The target is a PqqD family protein from Halomonas.

Target sequence: MMINSGSIVRRNPVIIAAGVDEEIVMMSSDCGQYFGLSSVAAHIWRLMEEPVRIDTLVELLCEHYDIDPASCEADTLDFAKKMLDAGLFEEINY

Starting nanobody (VHH), numbered sequentially along the chain: QVQLVQSGGGLVQAGGSLRLSCAASVRRFSTARFGWYRQAPGKQRELVADINWTGSTRYADSGKGRFTISRDNAKNTVYLQMNRLKPEDTAVYYCHAESPGSGSDDAWGQGTQVTVSS

This is the structural model for those sequences.
Amino acid sequence: MMINSGSIVRRNPVIIAAGVDEEIVMMSSDCGQYFGLSSVAAHIWRLMEEPVRIDTLVELLCEHYDIDPASCEADTLDFAKKMLDAGLFEEINY
Amino acid sequence: QVQLVQSGGGLVQAGGSLRLSCAASVRRFSTARFGWYRQAPGKQRELVADINWTGSTRYADSGKGRFTISRDNAKNTVYLQMNRLKPEDTAVYYCHAESPGSGSDDAWGQGTQVTVSS
Repeated sequence: MMINSGSIVRRNPVIIAAGVDEEIVMMSSDCGQYFGLSSVAAHIWRLMEEPVRIDTLVELLCEHYDIDPASCEADTLDFAKKMLDAGLFEEINY
Repeated sequence: QVQLVQSGGGLVQAGGSLRLSCAASVRRFSTARFGWYRQAPGKQRELVADINWTGSTRYADSGKGRFTISRDNAKNTVYLQMNRLKPEDTAVYYCHAESPGSGSDDAWGQGTQVTVSS
């Protein structure tokens, strides 16, 4: 699936998630698979209580982490693609 | 100064497992990209796996499905879990750290021998 910095993504609603300290434990409600997020990935998940444009997510992360903007954009986009492929995120097309 | 200190490794029978560790002394561990590379005798050093600051991973085909890279930011440590080891996995394994951005620091660990006997 091809996405770019203008794409809007959200948490996939079939995912049941609960925070445990700094981590997030997740389960797909339709197949019972378990996933875990920690560190930066958990932070990104918490930023997505509502659907978010990728470029907005990049801005939030660049404010928090000491990473050059180009690397932040590329790595955040790559992360989002992987989360979409794993079924943890959904793209919203309006 | 960036220092990477490796541990783990050794001799294991085919089908066995090993976990390699790389303790990193880097200024910004949480934003660095880490990788594991290996070099067998007479071959070029090749990427095995890497992991960036978001936790996104990449794996070489030779170890895909058997090897898992992970990072523990609280312990400043990167791991390579190697399962179902084959004699072809015999090599010296190196951890690598790369910090993106200004004045990037690039460092290699000392190397850890992994020998898989048939």

All structures and outcomes described here come from computational predictions assessed at the binding interface, not from measurements.

## Variant 1: R28Y and T57Q

The nanobody's R28, in CDR1, forms a salt bridge with target D66, while its T57, in CDR2, only grazes target K82. With R28Y and T57Q together, the variant underperforms the starting design in silico by a wide margin.

The prediction finds no reliable way to dock it. Tyrosine removes a charge pair and glutamine adds length at the edge of the interface, but their effects can't be separated.

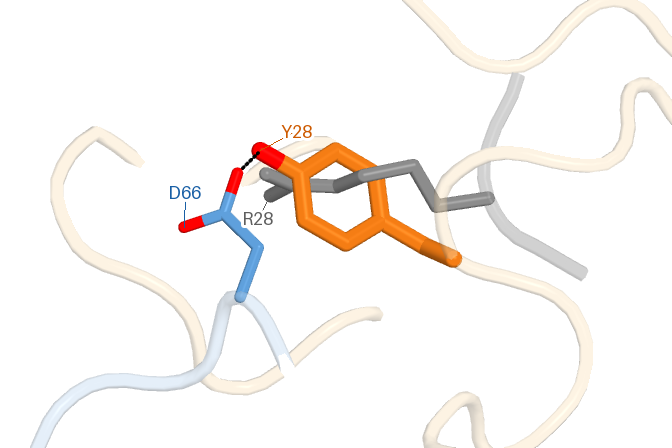
R28Y beside target D66, with the old side chain in gray, the new one in orange and target residues in blue. Here and below, any dashes link polar atoms that lie close in one sampled model; the text goes by what most predictions agree on, which may be fewer bonds.

## Variant 2: P100Y

In CDR3, P100 lightly brushes target D68 and S71. P100Y leaves predicted binding about where it was.

The tyrosine rests against target I67 and S71 and hydrogen-bonds to D75. There seems to be room for a large side chain here, though these contacts bring no net gain. The starting sequence remains the working design.

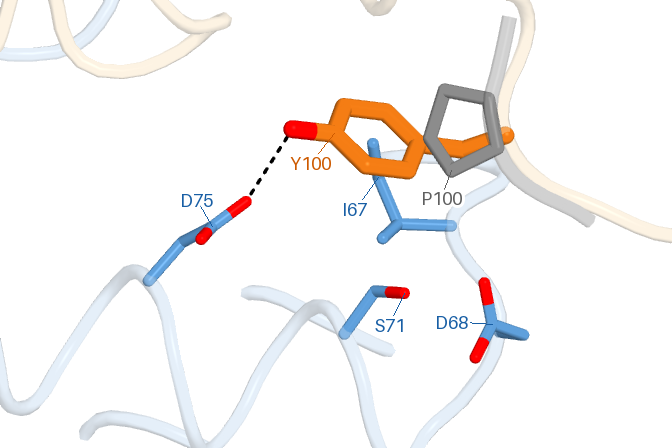
P100Y with target I67, D68, S71 and D75.

## Variant 3: W53F and T57A

CDR2's W53 sits among target V40, L61, Y65, I67 and C72 and hydrogen-bonds to D75, while the nanobody's T57 skims target K82. The pair W53F and T57A outperforms the working design in silico and takes its place.

F53 keeps those neighbors apart from L61, and bonds to target D75 through its backbone. The backbone of A57 bonds to target K82. Nearby, the nanobody's N52 now leans on D75 and its S56 hydrogen-bonds to K82. Smaller side chains may let CDR2 settle closer, although neither edit can claim the gain alone.

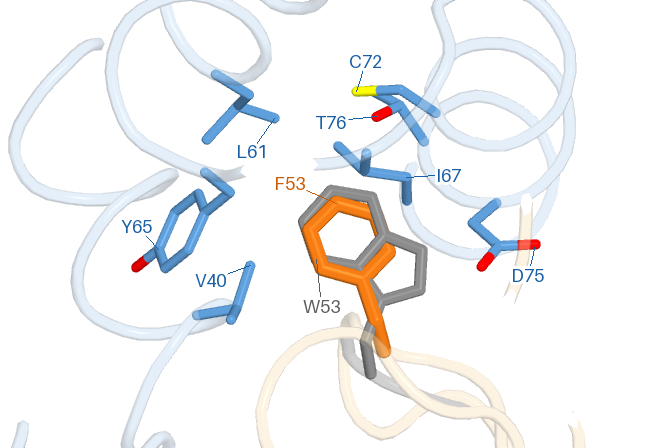
W53F among target V40, L61, Y65, I67, C72 and D75.

## Variant 4: R33F

R33, in CDR1, makes a salt bridge with target D75. Replacing it through R33F is predicted to weaken binding, so the arginine stays.

The phenylalanine finds no lasting contact, and the nanobody's F53 loses its backbone bond to D75. A nonpolar ring is probably a poor substitute for a positive charge next to this carboxylate.

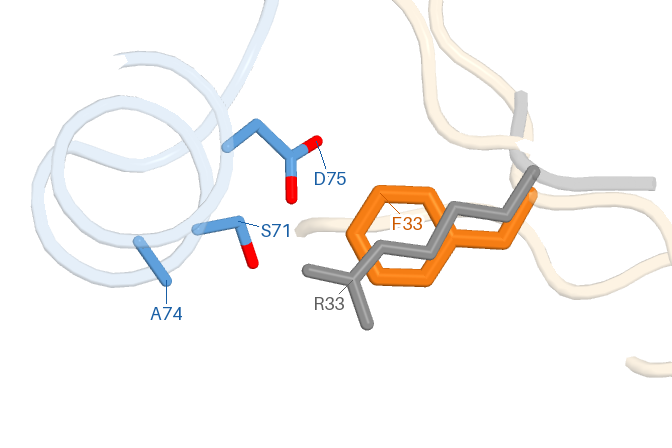
R33F near target S71, A74 and D75.

## Variant 5: T54I, G101S and S102F

The nanobody's T54 lies against target I44, D75 and F79. In CDR3, G101 makes a backbone hydrogen bond to target D68, and S102 has no regular partner. Combining T54I, G101S and S102F produces no clear change in silico, and none is kept.

I54 spreads farther over the target's helices, adding V40, A41 and T76. However, neither S101 nor F102 holds on to the target, and F53's backbone bond to D75 disappears. Better hydrophobic contact may be offset by the lost hydrogen bonds.

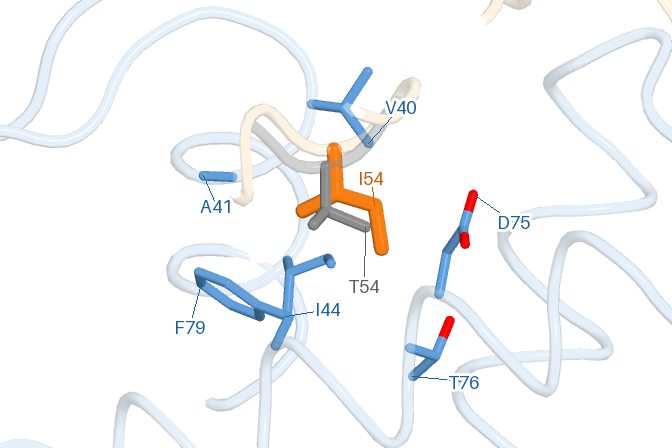
T54I with target V40, A41, I44, D75, T76 and F79.

## Variant 6: T54V

T54V swaps a hydroxyl for a methyl group on the threonine that touches target I44, D75 and F79. This variant underperforms in silico and is set aside.

Valine keeps those contacts and adds target A41, but the neighboring F53 loses touch with target C72. Greater hydrophobicity alone is evidently not enough. Valine may disturb the local fit without reaching V40 and T76 as isoleucine does.

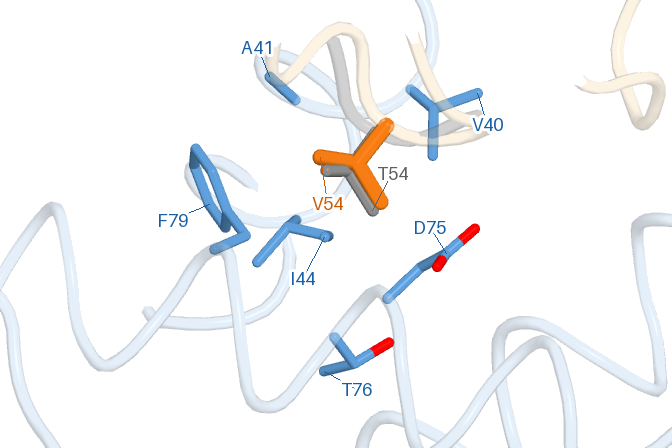
T54V with target V40, A41, I44, D75, T76 and F79.

## Variant 7: F53Y and P100W

The nanobody's F53 nestles among target V40, Y65, I67, C72 and D75, and its P100 now rests on I67. Enlarging both, with F53Y and P100W, is predicted to weaken binding sharply.

No dependable complex emerges, and the working design stands. Tyrosine's hydroxyl may be awkward in a largely nonpolar pocket, or tryptophan may crowd the adjacent surface.

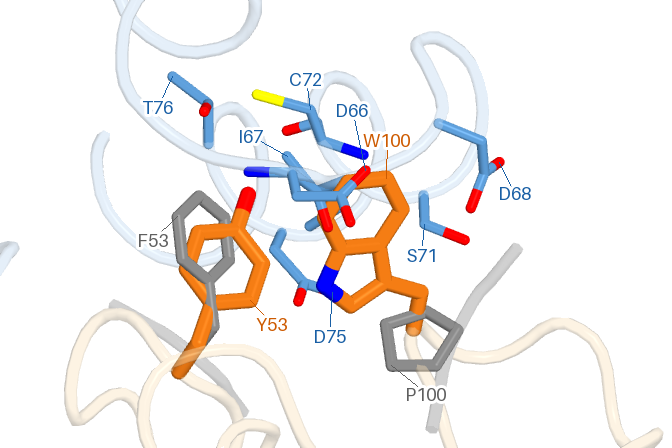
F53Y and P100W laid onto the earlier design's pose, near target I67, D68, S71, C72 and D75.

## Variant 8: T31W, R33H and S56Y

On the nanobody, T31 touches target Y65 and I67, R33 pairs with target D75, and S56 hydrogen-bonds to target D78 and K82 while resting on F79. The variant carrying T31W, R33H and S56Y underperforms badly in silico and is dropped.

Its placement on the target is uncertain. Large rings replace small polar side chains at 31 and 56, and histidine is shorter than arginine and mostly neutral. Any of these could be responsible.

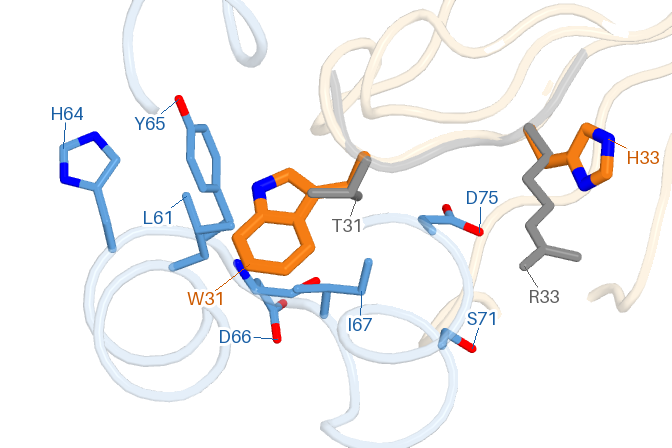
T31W and R33H near target Y65, D66, I67, S71 and D75.

## Variant 9: F53M

F53M puts a flexible, nonpolar chain in place of the ring that contacts target V40, Y65, I67, C72 and D75. Predicted binding is essentially unchanged, and F53 is retained.

Methionine gives up target Y65 but keeps the other contacts and the backbone bond to D75. Elsewhere on the nanobody, R33 gains a bond to the backbone of target S71, S56 leans on K82, and T54 slips off D75. The pocket apparently accepts a nonaromatic residue that can adapt to its shape.

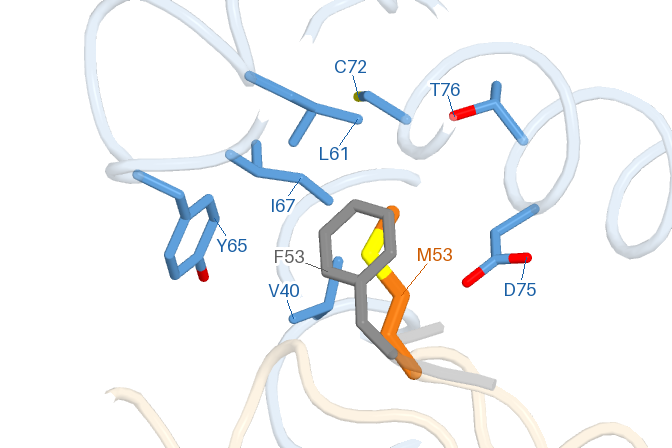
F53M among target V40, L61, Y65, I67, C72 and D75.

## Variant 10: R33V and F53Y

Both R33 and F53 of the nanobody engage target D75, the first by a salt bridge and the second from its seat beside V40, Y65, I67 and C72. R33V with F53Y brings a large predicted loss of binding, and neither is adopted.

The variant has no trustworthy docked position. Valine can't replace the charge pair, and tyrosine again brings a hydroxyl to the pocket, so there are two plausible causes.

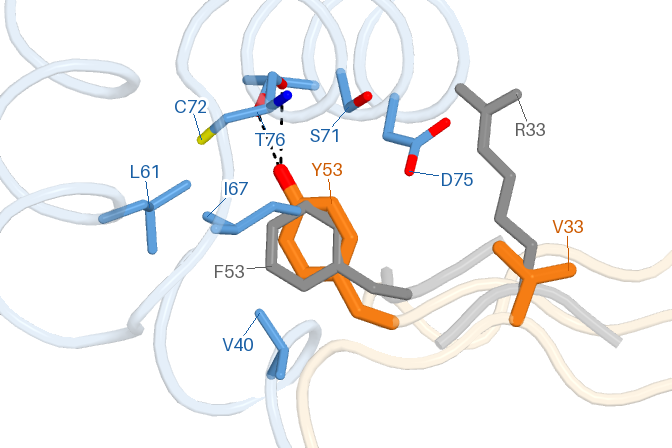
F53Y and R33V near target V40, I67, S71, C72 and D75.

## Variant 11: F53L and G101A

F53L changes the ring in the pocket around target V40 and I67, while G101A adds a methyl where CDR3's backbone bonds to target D68. In silico, the pair underperforms the working design severely and goes no further.

The prediction can't settle on a binding mode. Branched leucine may fit less well than a flat ring or a pliable methionine, though alanine could also restrict the loop.

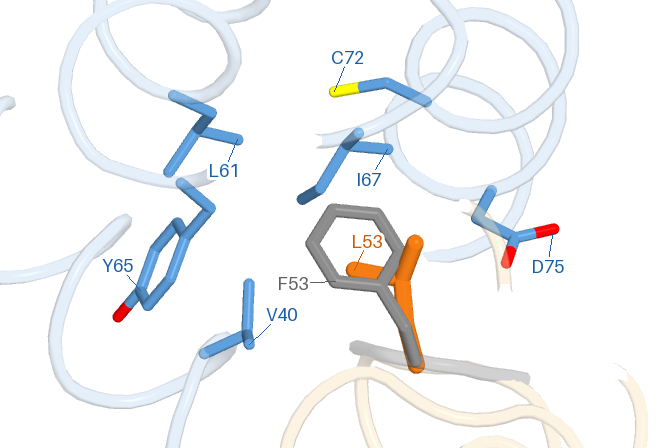
F53L among target V40, L61, Y65, I67, C72 and D75.

## Variant 12: S30T, F53Y and G101N

The nanobody's S30 makes glancing contact with target V40 and Y65, its F53 fills the adjoining pocket, and its G101 bonds to target D68. Together, S30T, F53Y and G101N are predicted to weaken binding greatly, so the working design is unchanged.

Again there is no convincing complex. Tyrosine at 53 has now accompanied this result with three different sets of partners, which casts suspicion on it without isolating it.

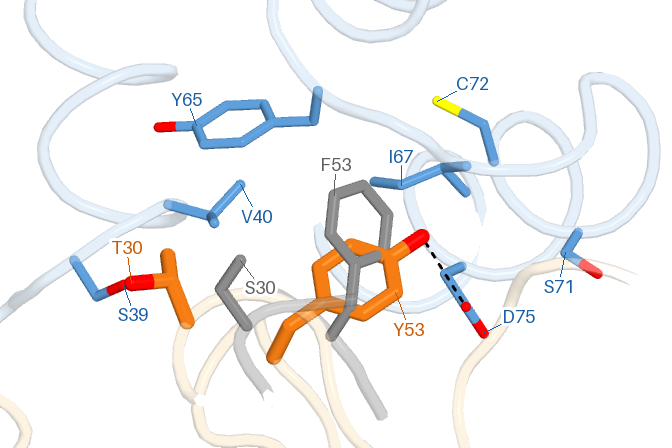
F53Y and S30T near target S39, V40, Y65, I67, C72 and D75.

## Variant 13: F53R

F53R places a positive charge where the ring meets target V40, Y65, I67, C72 and D75. This single edit underperforms drastically in silico and is discarded.

The nanobody no longer docks in any reliable way. Although acidic D75 is close, the pocket is mostly nonpolar, and burying a charge there probably costs more than a salt bridge could repay.

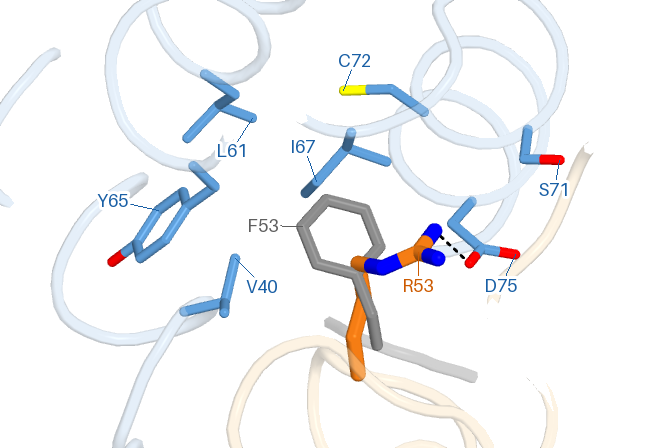
F53R among target V40, L61, Y65, I67, C72 and D75.

## Variant 14: R33Y and G101A

R33Y replaces the nanobody's salt bridge partner for target D75, and G101A alters the residue whose backbone bonds to target D68. Binding is predicted to weaken, and both edits are left behind.

Y33 touches and hydrogen-bonds to D75, while A101 only skims target D66 and D68. The nanobody's N52 gains a bond to D75, but F53 loses its own, and S56 trades its bond to target K82 for simple contact. Neutral hydrogen bonds may not make up for the charge pair. Since this variant still docks with A101, leucine looks the likelier problem in variant 11.

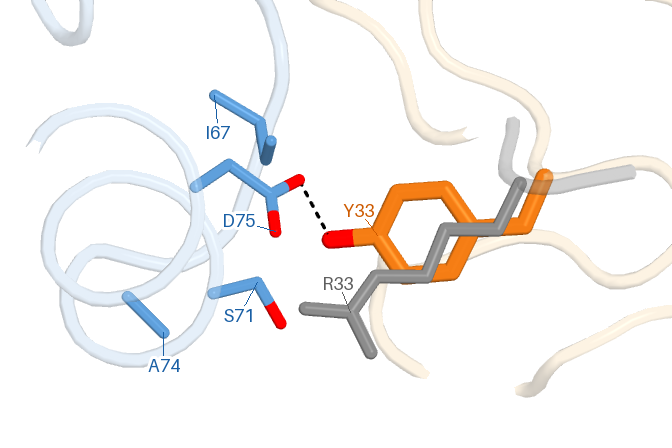
R33Y near target I67, S71, A74 and D75.

## Variant 15: P100R

CDR3's P100 rests on target I67, and P100R swaps it for a long, positively charged residue. The variant outperforms the working design in silico and is carried forward.

R100 lies along target I67 and S71, hydrogen-bonds to S71 and forms a salt bridge with D75. Its backbone also bonds to the backbone of target D68, and the nanobody's S102 picks up hydrogen bonds to target D66. Tyrosine reached D75 from here without a gain, which suggests that the charge, and the way the loop settles around it, make the difference.

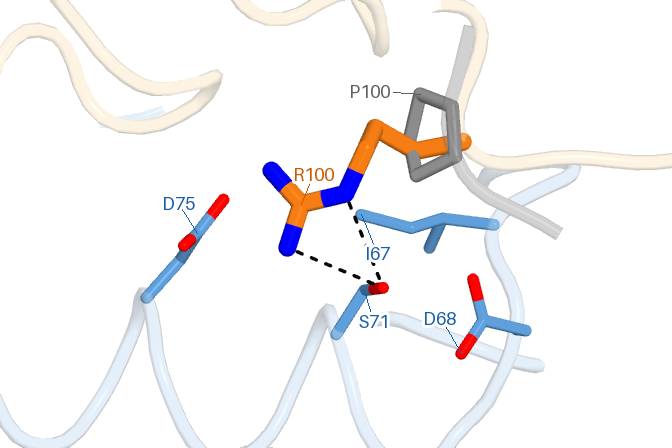
P100R with target I67, D68, S71 and D75.

## Variant 16: T31N

CDR1's T31 touches target Y65 and I67 and hydrogen-bonds to the backbone of D66. T31N is predicted to weaken binding, so threonine remains.

Asparagine preserves the hydrogen bond and leans on D66, but leaves Y65 and I67. The nanobody's R100 also loses its contact with I67 and its salt bridge to D75. Threonine's compact, partly nonpolar shape may help hold this region together.

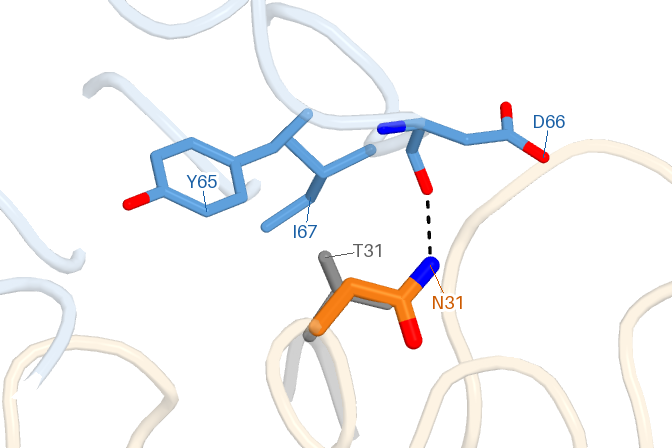
T31N beside target Y65, D66 and I67.

## Variant 17: R28K, T54I and S56T

On the nanobody, R28 pairs with target D66, T54 touches target I44, D75 and F79, and S56 rests on F79 while bonding to target D78 and K82. With R28K, T54I and S56T, predicted binding strengthens, and this becomes the working design.

I54 again extends to target V40, A41 and T76. T56 sits against D78 and K82 without the hydrogen bonds, and K28 has no persistent contact. The nanobody's T31 shifts from target Y65 toward D66, and F53 loses its backbone bond to D75. Broader nonpolar contact may outweigh the lost polar bonds, but the credit belongs to the set.

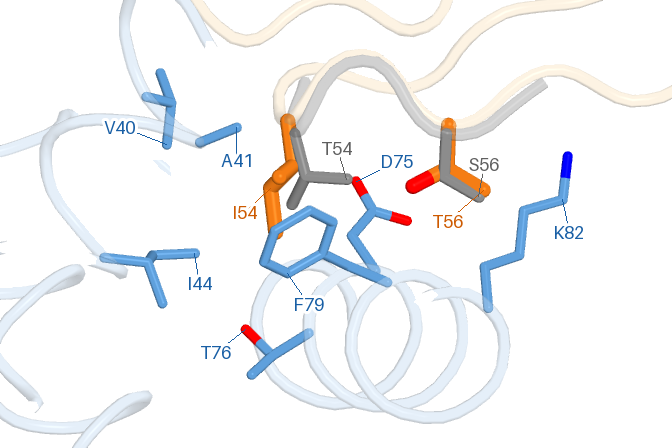
T54I and S56T with target V40, A41, I44, D75, T76, F79 and K82.

## Variant 18: G101T

The nanobody's G101 now only brushes target D66 and I67. G101T performs on a par with the working design in silico and is not taken up.

Threonine makes contact with target D66, but the adjacent S102 loses its hydrogen bonds to that residue. The gain and loss appear to cancel.

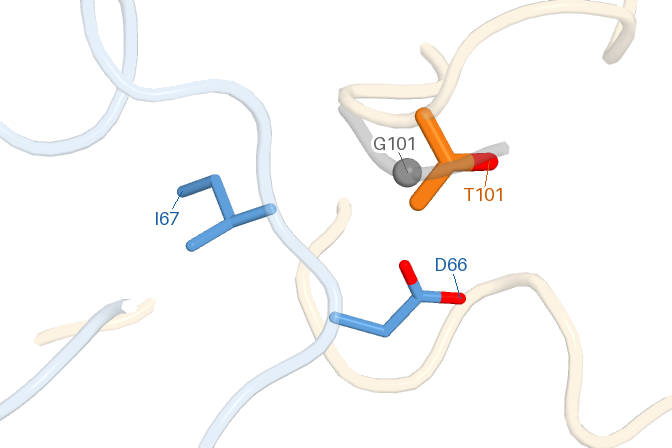
G101T beside target D66 and I67.

## Variant 19: K28R and T56S

The nanobody's K28 has no stable partner, and its T56 lies against target D78 and K82. K28R and T56S restore the starting residues while leaving I54 in place. The variant underperforms in silico, so K28 and T56 stay.

R28 regains its salt bridge to target D66, S56 bonds to D78 and K82 again, and T31 returns to target Y65. These contacts don't explain the decline. The comparison does indicate that K28, T56 or both contribute something beyond I54.

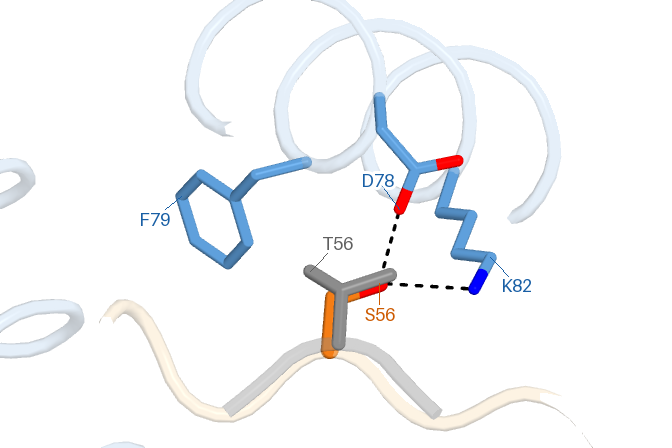
T56S near target D78, F79 and K82.

## What the target wants

The best design overall is variant 17, which carries R28K, W53F, T54I, S56T, T57A and P100R. It far outperforms the starting nanobody in silico, and its interface is predicted with confidence.

Final sequence: QVQLVQSGGGLVQAGGSLRLSCAASVRKFSTARFGWYRQAPGKQRELVADINFIGTARYADSGKGRFTISRDNAKNTVYLQMNRLKPEDTAVYYCHAESRGSGSDDAWGQGTQVTVSS

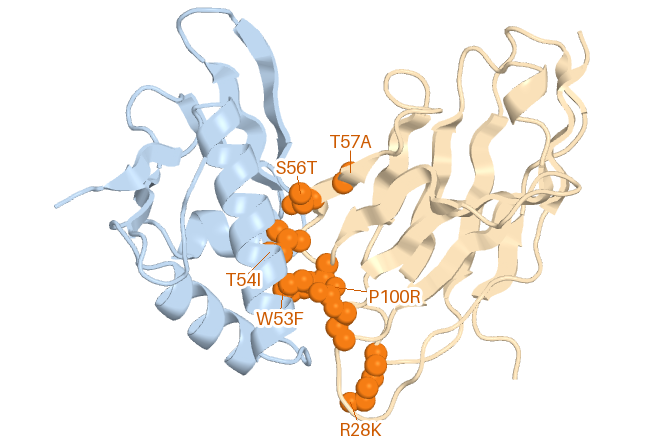
The final complex, with the target in pale blue, the nanobody in pale orange and side chains that differ from the start as orange spheres.

The predictions favor a nonpolar core in CDR2. Binder position 53 fills the pocket formed by target V40, Y65, I67 and C72, where phenylalanine works and methionine does about as well. Arginine there is strongly disfavored, and tyrosine and leucine are suspect, although both appear only alongside other edits. At binder position 54, the best design uses isoleucine to cover the helical surface from target V40 to F79, while valine does worse than the original threonine.

Beside that core, the predictions favor positive charge around target D75, supplied by arginines at binder positions 33 and 100. Every variant that replaces R33 loses ground, and tyrosine at 100 brings none of arginine's benefit.

Small residues complete the predicted interface. The binder's T31 and S102 hold the target's loop at D66, T56 and the backbone of A57 meet the helix at K82, and framework N73 bonds to target S39. Asparagine at 31 is best avoided, and no variant that replaces G101 improves on its parent. Extra polar contacts at the rim are no guarantee of a gain, since the predictions prefer the K28 and T56 pair to residues that make a salt bridge and hydrogen bonds there.